# Side-chain replacements in a minibinder for a DUF4168 domain-containing protein

The target is a DUF4168 domain-containing protein from a Verrucomicrobiota bacterium.

Target sequence: MLTLRTVPRQNALTIAISVGCALTSANSFAQTPYDLAARQSLAAEINQDYGNLVTPSLSISELFDIKNRLDKADAIAQEYGVDLDYRKHSYVELCDFESRIRLAAALNQQYSANIDWREYTYPELVQTEQQLKSQAPTKH

Starting minibinder sequence: MSAREFKFYIEWLLRKLEDGDEELKQSLVEATKEEGIEEFSIEDLEEIIEILEEYPPTEIVKAAIKRIKEIIEKKRQ

Predicted starting complex, target first:
């Protein structure tokens, strides 16, 4: 299954040349020369890892939101093989999905179950875990 | 920028500085200036101090902690 990254490996931290030098962006409350440096570095980091998805014209807040969603979706894909579109989900929603995926996968492995994480809330999976524990084979 | 987003930003900057990205030193200085953080609650400012205290006490980090403590003092008046 393809992840959000189509290139498998990650280069070390390289100083990327920002494409979007935006002098006009220096006029906002958070837009100083040092804010620009942070935006350039963060955008370069995202683009190094995921391809050319962002520019430094985005705010620090916007860049972090995108990075957090990309990183979470990619981690889920790498660990569980579940392909989630970061553009369709908030970071909090992706974290909730990760929790459900992790618990369902653990239960499926441990109890030979066939739980579809998409069909359960996290509390429902916790209830399912307790039920499976109480039903675990005892003999022999 | 919300306090939660600001905490992510500050910690990201601190990690970059620990990794030797010296180009970001002034970004930390500017981010912790009074006009950037004075709007945050005392509770949020205390959490930002806790983050800063987890990193080496360089002159920049110590100055940021001192400035935030002064802002907290002002808000308690």
């Amino acid at each position: 299954m393809l992840t959000l990254r189509t290139v498998p490996r990650q280069n070390a931290l390289t100083i990327a040349i920002s494409v979007g030098c935006a002098l006009t962006s220096a006029n906002s409350f958070a837009q100083t020369p040092y804010d620009l440096a942070a935006r350039q570095s963060l955008a370069a980091e995202i683009n190094q890892d995921y391809g050319n998805l962002v520019t430094p014209s985005l705010s620090i807040s916007e860049l972090f939101d995108i990075k957090n969603r990309l990183d979470k979706a990619d981690a889920i894909a790498q660990e569980y093989g579940v392909d989630l579109d970061y553009r369709k989900h908030s970071y909090v929603e992706l974290c909730d999905f990760e929790s459900r995926i992790r618990l369902a996968a653990a239960l499926n492995q441990q109890y030979s179950a066939n739980i579809d994480w998409r069909e359960y809330t996290y509390p429902e999976l916790v209830q399912t875990e307790q039920q499976l524990k109480s039903q675990a084979p005892t003999k022999h | 920028m919300s306090a939660r987003e600001f905490k992510f930003y500050i910690e990201w900057l601190l990690r970059k500085l620990e990794d030797g990205d010296e180009e970001l030193k002034q970004s930390l200085v500017e981010a912790t200036k009074e006009e950037g953080i004075e709007e945050f609650s005392i509770e949020d400012l205390e959490e930002i101090i806790e983050i800063l205290e987890e990193y080496p006490p360089t002159e920049i980090v110590k100055a940021a902690i001192k400035r935030i403590k002064e802002i907290i003092e002002k808000k308690r008046q």

Every structure and every change in binding described here is predicted by computer, and none has been measured.

## Step 1: E5I

What happens when Glu5, in the binder's first helix, becomes isoleucine?

Prediction: A large gain. Glu5 hydrogen-bonds to the target's Ser61. Ile5 gives up that bond and rests against both Ser61 and Phe64, and the binder shifts its pose. A branched, nonpolar side chain probably suits the neighboring aromatic ring better than a carboxylate does. This design becomes the parent, the best so far, on which the next replacement is made.

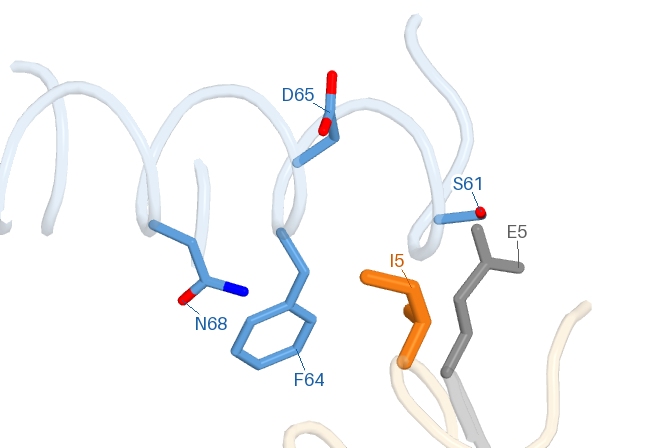
E5I beside the target's Ser61, Phe64, Asp65 and Asn68, with the old side chain gray, the new one orange and target residues blue. Only one of the repeated predictions is pictured each time, with dashes for its possible hydrogen bonds; the discussion ignores those that don't recur across predictions.

## Step 2: E54K

Does reversing a charge in the binder's third helix matter?

Prediction: Essentially no change. Neither Glu54 nor Lys54 makes lasting contact with the target. Elsewhere, the binder's Phe8 picks up a contact with the target's Tyr91, without apparent benefit. The parent stays.

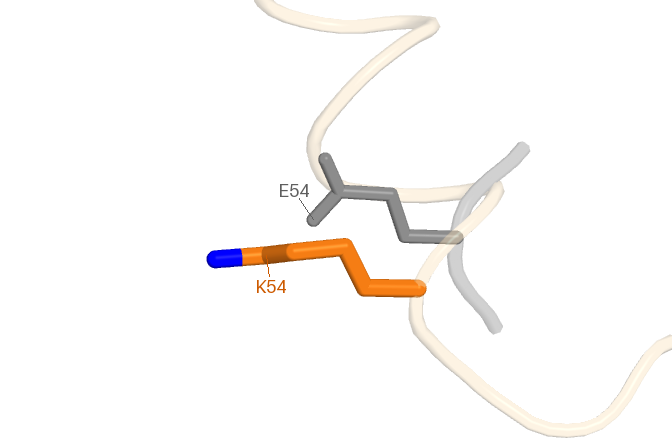
E54K, with no target residue near enough to draw.

## Step 3: Y9I

Can isoleucine stand in for Tyr9 in the binder's first helix?

Prediction: The loss is large. Tyr9 lies against the target's Ala38, Ile60 and Phe64, whereas the Ile9 variant cannot be placed reliably on the target. The broad ring probably bridges a nonpolar patch that isoleucine is too short to span. Tyr9 is kept.

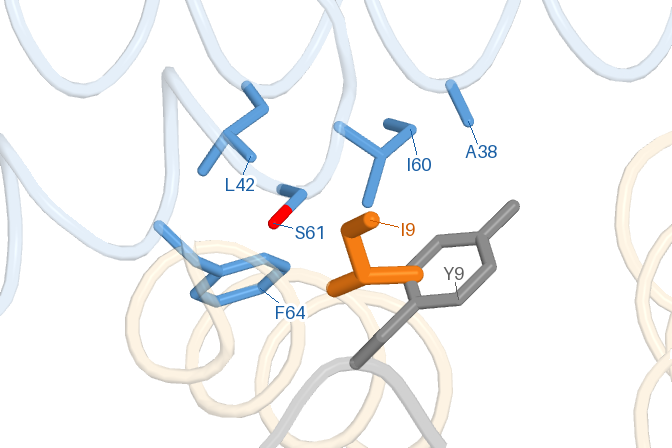
Y9I laid onto the parent's pose, near the target's Ala38, Leu42, Ile60, Ser61 and Phe64.

## Step 4: S27T

What does an extra methyl group do at Ser27, in the binder's second helix?

Prediction: Binding holds level. Serine and threonine both hydrogen-bond to the backbone of the target's Tyr34. The shared hydroxyl seems to be the useful part, and the parent keeps its serine.

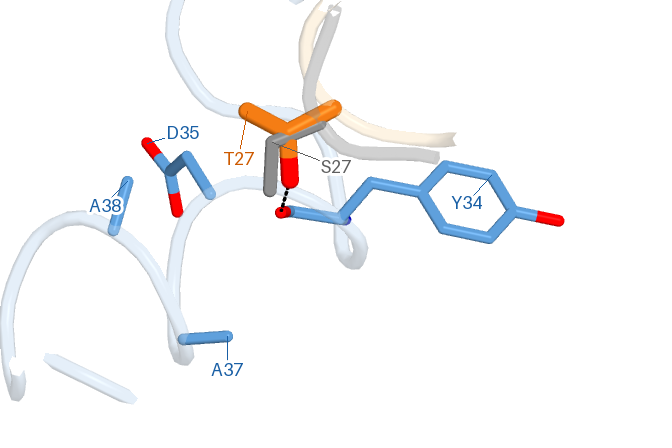
S27T with the target's Tyr34, Asp35, Ala37 and Ala38.

## Step 5: E23F

Suppose Glu23, also in the binder's second helix, becomes an aromatic residue?

Prediction: Neither a gain nor a loss. Glu23 only grazes the target's Ala37, while Phe23 settles against Ala37 and Ser41. These small side chains may offer a ring too little surface for the extra contact to matter. Glu23 remains.

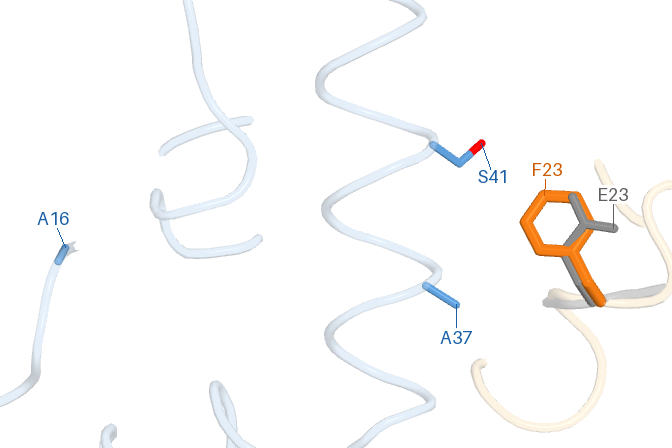
E23F alongside the target's Ala16, Ala37 and Ser41.

## Step 6: I5L

Is leucine interchangeable with its isomer at binder position 5?

Prediction: Leucine brings a loss. Ile5 sits snugly against the target's Ser61 and Phe64, but Leu5 merely brushes those residues and Asn68. The two are equal in size and similarly nonpolar, so the fit probably depends on isoleucine branching closer to the backbone. Ile5 stays.

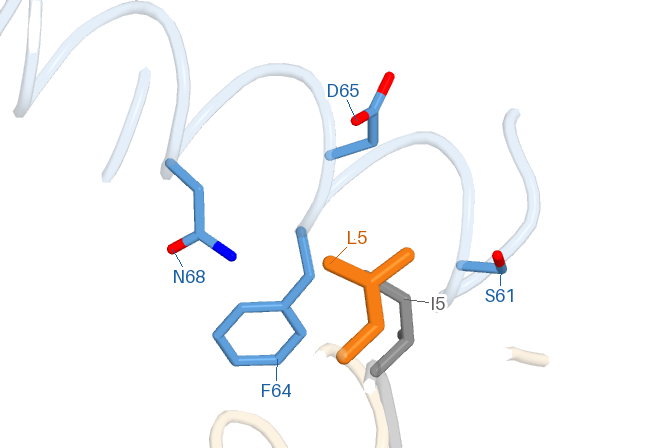
I5L near the target's Ser61, Phe64, Asp65 and Asn68.

## Step 7: L24I

How does the opposite exchange fare at Leu24, in the binder's second helix?

Prediction: It produces a loss. In this parent, Leu24 contacts the target's Ala37, Ala38 and Ser41. Ile24 holds the alanines but lets go of the serine. Branching farther from the backbone likely helps leucine reach this surface, and Leu24 is retained.

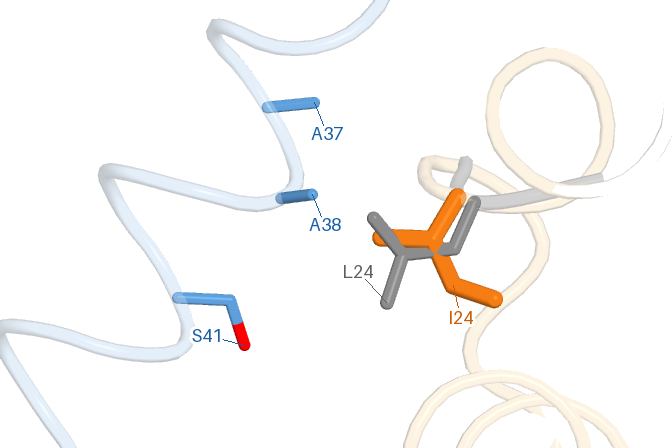
L24I facing the target's Ala37, Ala38 and Ser41.

## Step 8: F8R

What if Phe8, in the binder's first helix, becomes arginine?

Prediction: The result is a loss. Phe8 leans on the target's Phe64 and Asn68, which Arg8 only skims. The binder's Ile5 also loses its contact with Phe64. A long, charged side chain seems to fit poorly here and to unsettle its neighbor. The parent is unchanged.

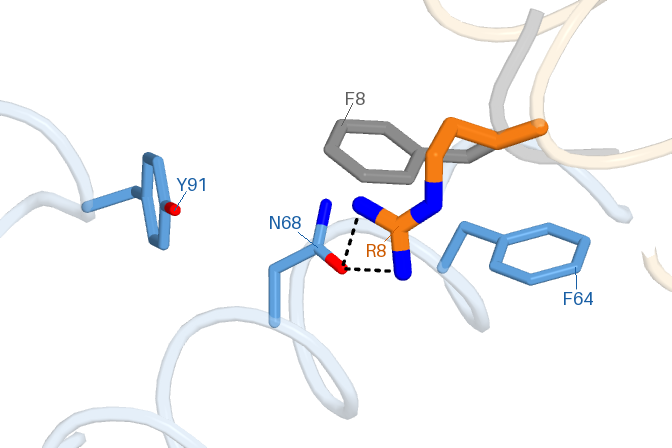
F8R with the target's Phe64, Asn68 and Tyr91.

## Step 9: I5P

Can proline's compact ring serve at binder position 5?

Prediction: A large loss follows. Where Ile5 meets the target's Ser61 and Phe64, the proline variant yields no dependable binding arrangement. Proline lacks the backbone NH used in helical hydrogen bonding and has little reach, so it may both distort the first helix and leave Phe64 uncovered. Ile5 is kept.

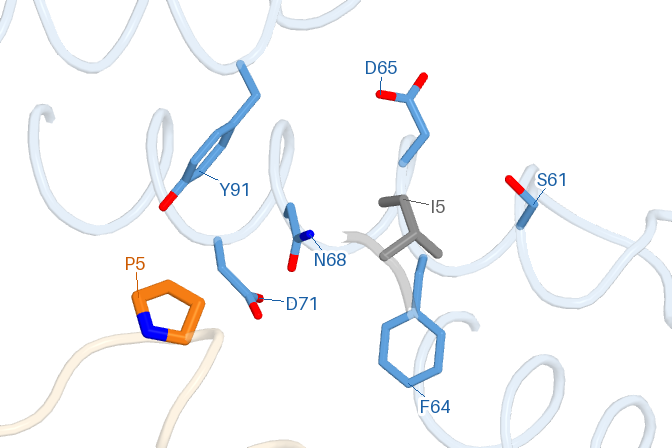
I5P laid onto the parent's pose, with the target's Ser61, Phe64, Asp65, Asn68, Asp71 and Tyr91.

## Step 10: F8Q

How does a neutral amide compare with the ring at binder position 8?

Prediction: Glutamine gives a gain. Like Phe8, Gln8 lies against the target's Phe64, but it turns the simple contact with Asn68 into a hydrogen bond. It appears to suit both neighbors, offering methylene groups to the ring and an amide to the asparagine. The design carrying E5I+F8Q becomes the parent.

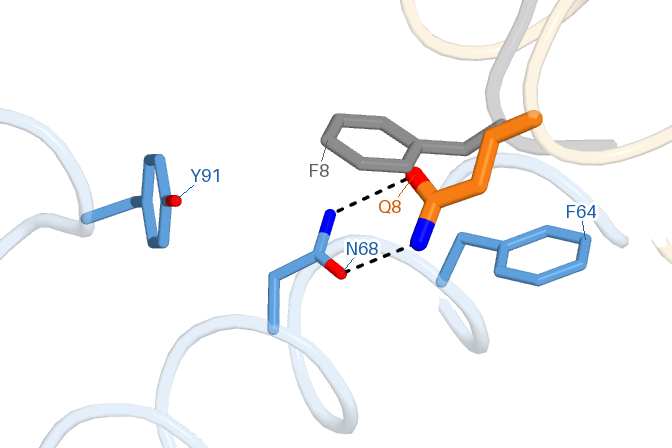
F8Q beside the target's Phe64, Asn68 and Tyr91.

## Step 11: Q8K

Will lysine do the same job as the binder's Gln8?

Prediction: It causes a large loss. Lys8 still contacts the target's Phe64, but the hydrogen bond to Asn68 disappears. That alone may not explain the size of the drop, since phenylalanine also lacks the bond. Arginine's earlier loss suggests that positive charge is unwelcome here too. Gln8 stays.

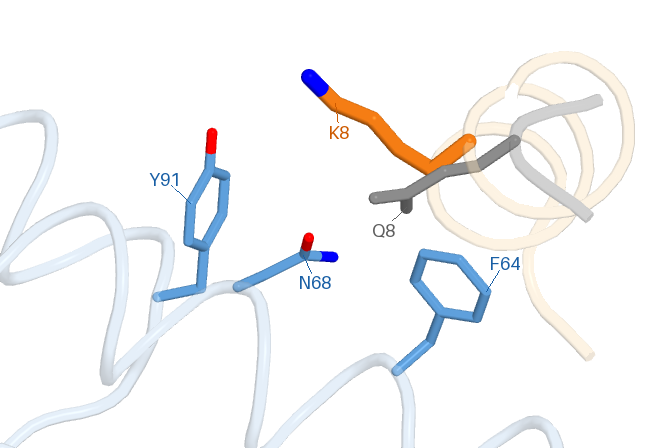
Q8K near the target's Phe64, Asn68 and Tyr91.

## Step 12: E30Y

What comes of putting tyrosine in place of Glu30, in the binder's second helix?

Prediction: No appreciable change. Glu30 rests against the target's Tyr34, and Tyr30 keeps that contact while extending to Thr32. The contacts do not reveal why the wider coverage earns nothing. The parent keeps Glu30.

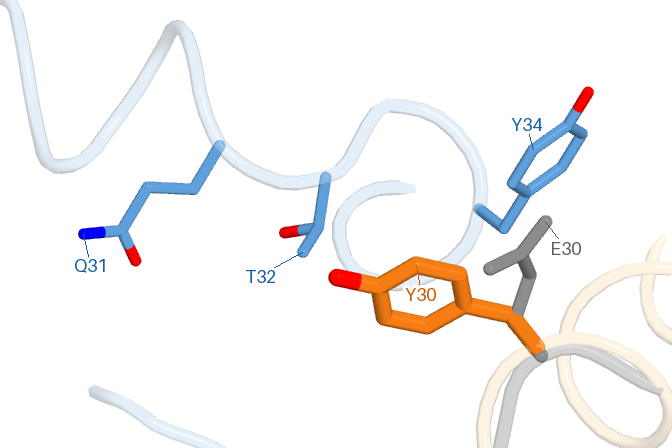
E30Y with the target's Gln31, Thr32 and Tyr34.

## Step 13: L24V

How does a smaller nonpolar residue perform at binder position 24?

Prediction: Valine registers a loss. Leu24 sits firmly against the target's Ala37 and Ala38, which Val24 hardly reaches. Together with the isoleucine result, this suggests that the binder needs leucine's length and shape to meet such short target side chains. Leu24 remains.

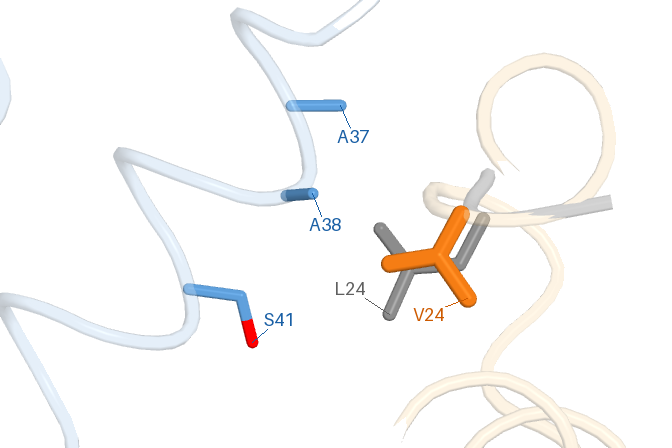
L24V opposite the target's Ala37, Ala38 and Ser41.

## Step 14: Q26M

Does it matter if Gln26, in the binder's second helix, trades its amide for a thioether?

Prediction: The two come out about even. Gln26 and Met26 both lie against the target's Tyr34, so this contact seems indifferent to the polarity of the side chain's tip. The parent stands.

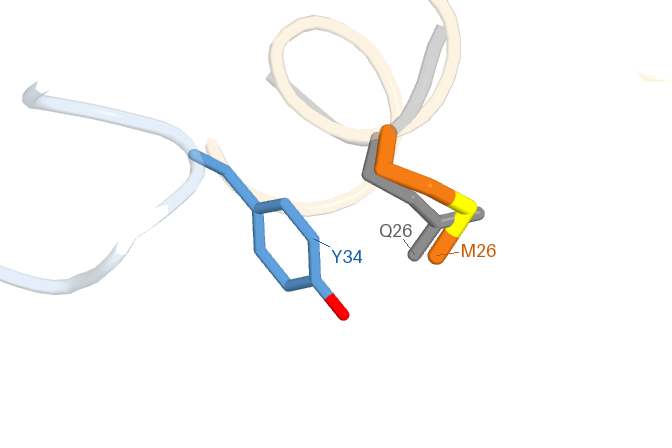
Q26M next to the target's Tyr34.

## Step 15: Q26S

And if the binder's Gln26 is shortened to serine?

Prediction: Binding is about the same. The contact with the target's Tyr34 fades to a light touch at no evident cost. Since methionine is also neutral, position 26 probably contributes little. Gln26 is left in place.

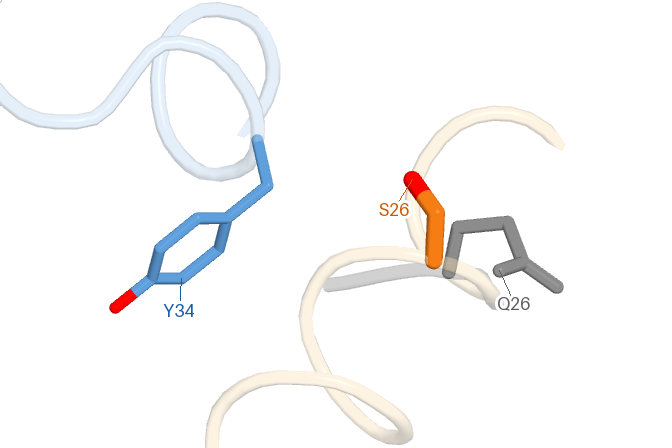
Q26S beside the target's Tyr34.

## Step 16: R4Y

What is the effect of replacing Arg4, in the binder's first helix, with tyrosine?

Prediction: The replacement is neutral. Both side chains make only glancing contact with the target's Asn68 and Tyr91. The binder's Gln26 loses its contact with Tyr34, which fits the view that this contact is dispensable. Arg4 stays.

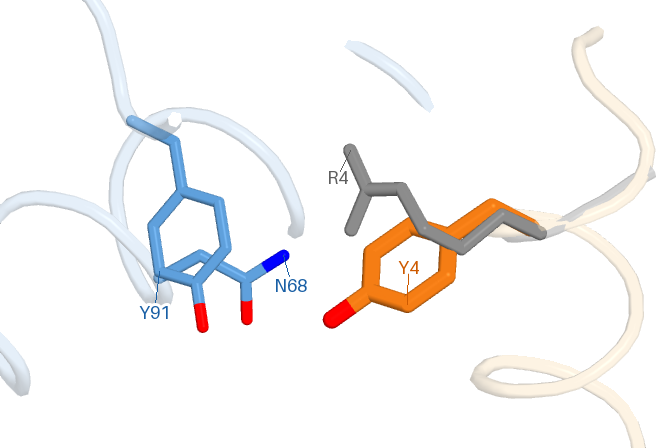
R4Y near the target's Asn68 and Tyr91.

## The resulting design

The best design overall is the one from step 10, carrying E5I+F8Q. It shows a large predicted gain over the starting minibinder, and its interface is modelled with confidence.

Final sequence: MSARIFKQYIEWLLRKLEDGDEELKQSLVEATKEEGIEEFSIEDLEEIIEILEEYPPTEIVKAAIKRIKEIIEKKRQ

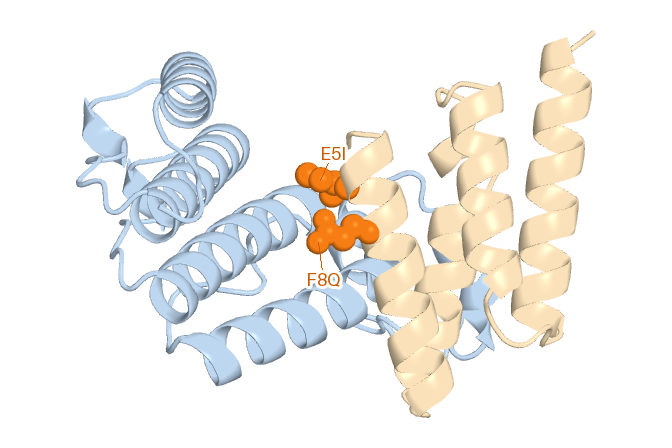
The whole final complex, with the target pale blue, the binder pale orange and the side chains that differ from the start as orange spheres.

## What this target wants from a binder

The predictions favor a first helix fitted closely around the target's Phe64. On the binder, that means isoleucine at position 5, glutamine at position 8 to touch the ring and hydrogen-bond to Asn68, and tyrosine at position 9 to span Ala38, Ile60 and Phe64.

Other binder residues contribute to the modelled interface but are untested by replacement. Met1 contacts the target's Ile60. Trp12 covers Ala38, Ser41, Leu42 and Phe64 and hydrogen-bonds to Glu45, which also forms a salt bridge with the binder's Lys16.

In the binder's second helix, the predictions favor leucine at position 24, against the target's Ala37 and Ala38. Either serine or threonine at position 27 supplies a hydrogen bond to the backbone of the target's Tyr34. Binder positions 4, 23, 26, 30 and 54 tolerate the replacements tried, and added contact at 23 or 30 brings no predicted gain.

The choices to avoid, on these predictions, are glutamate, leucine and especially proline at position 5, arginine or lysine at position 8, isoleucine at position 9, and isoleucine or valine at position 24. Positions 5 and 24 prefer opposite isomers, so the predictions favor matching each side chain's shape to its own patch of the target.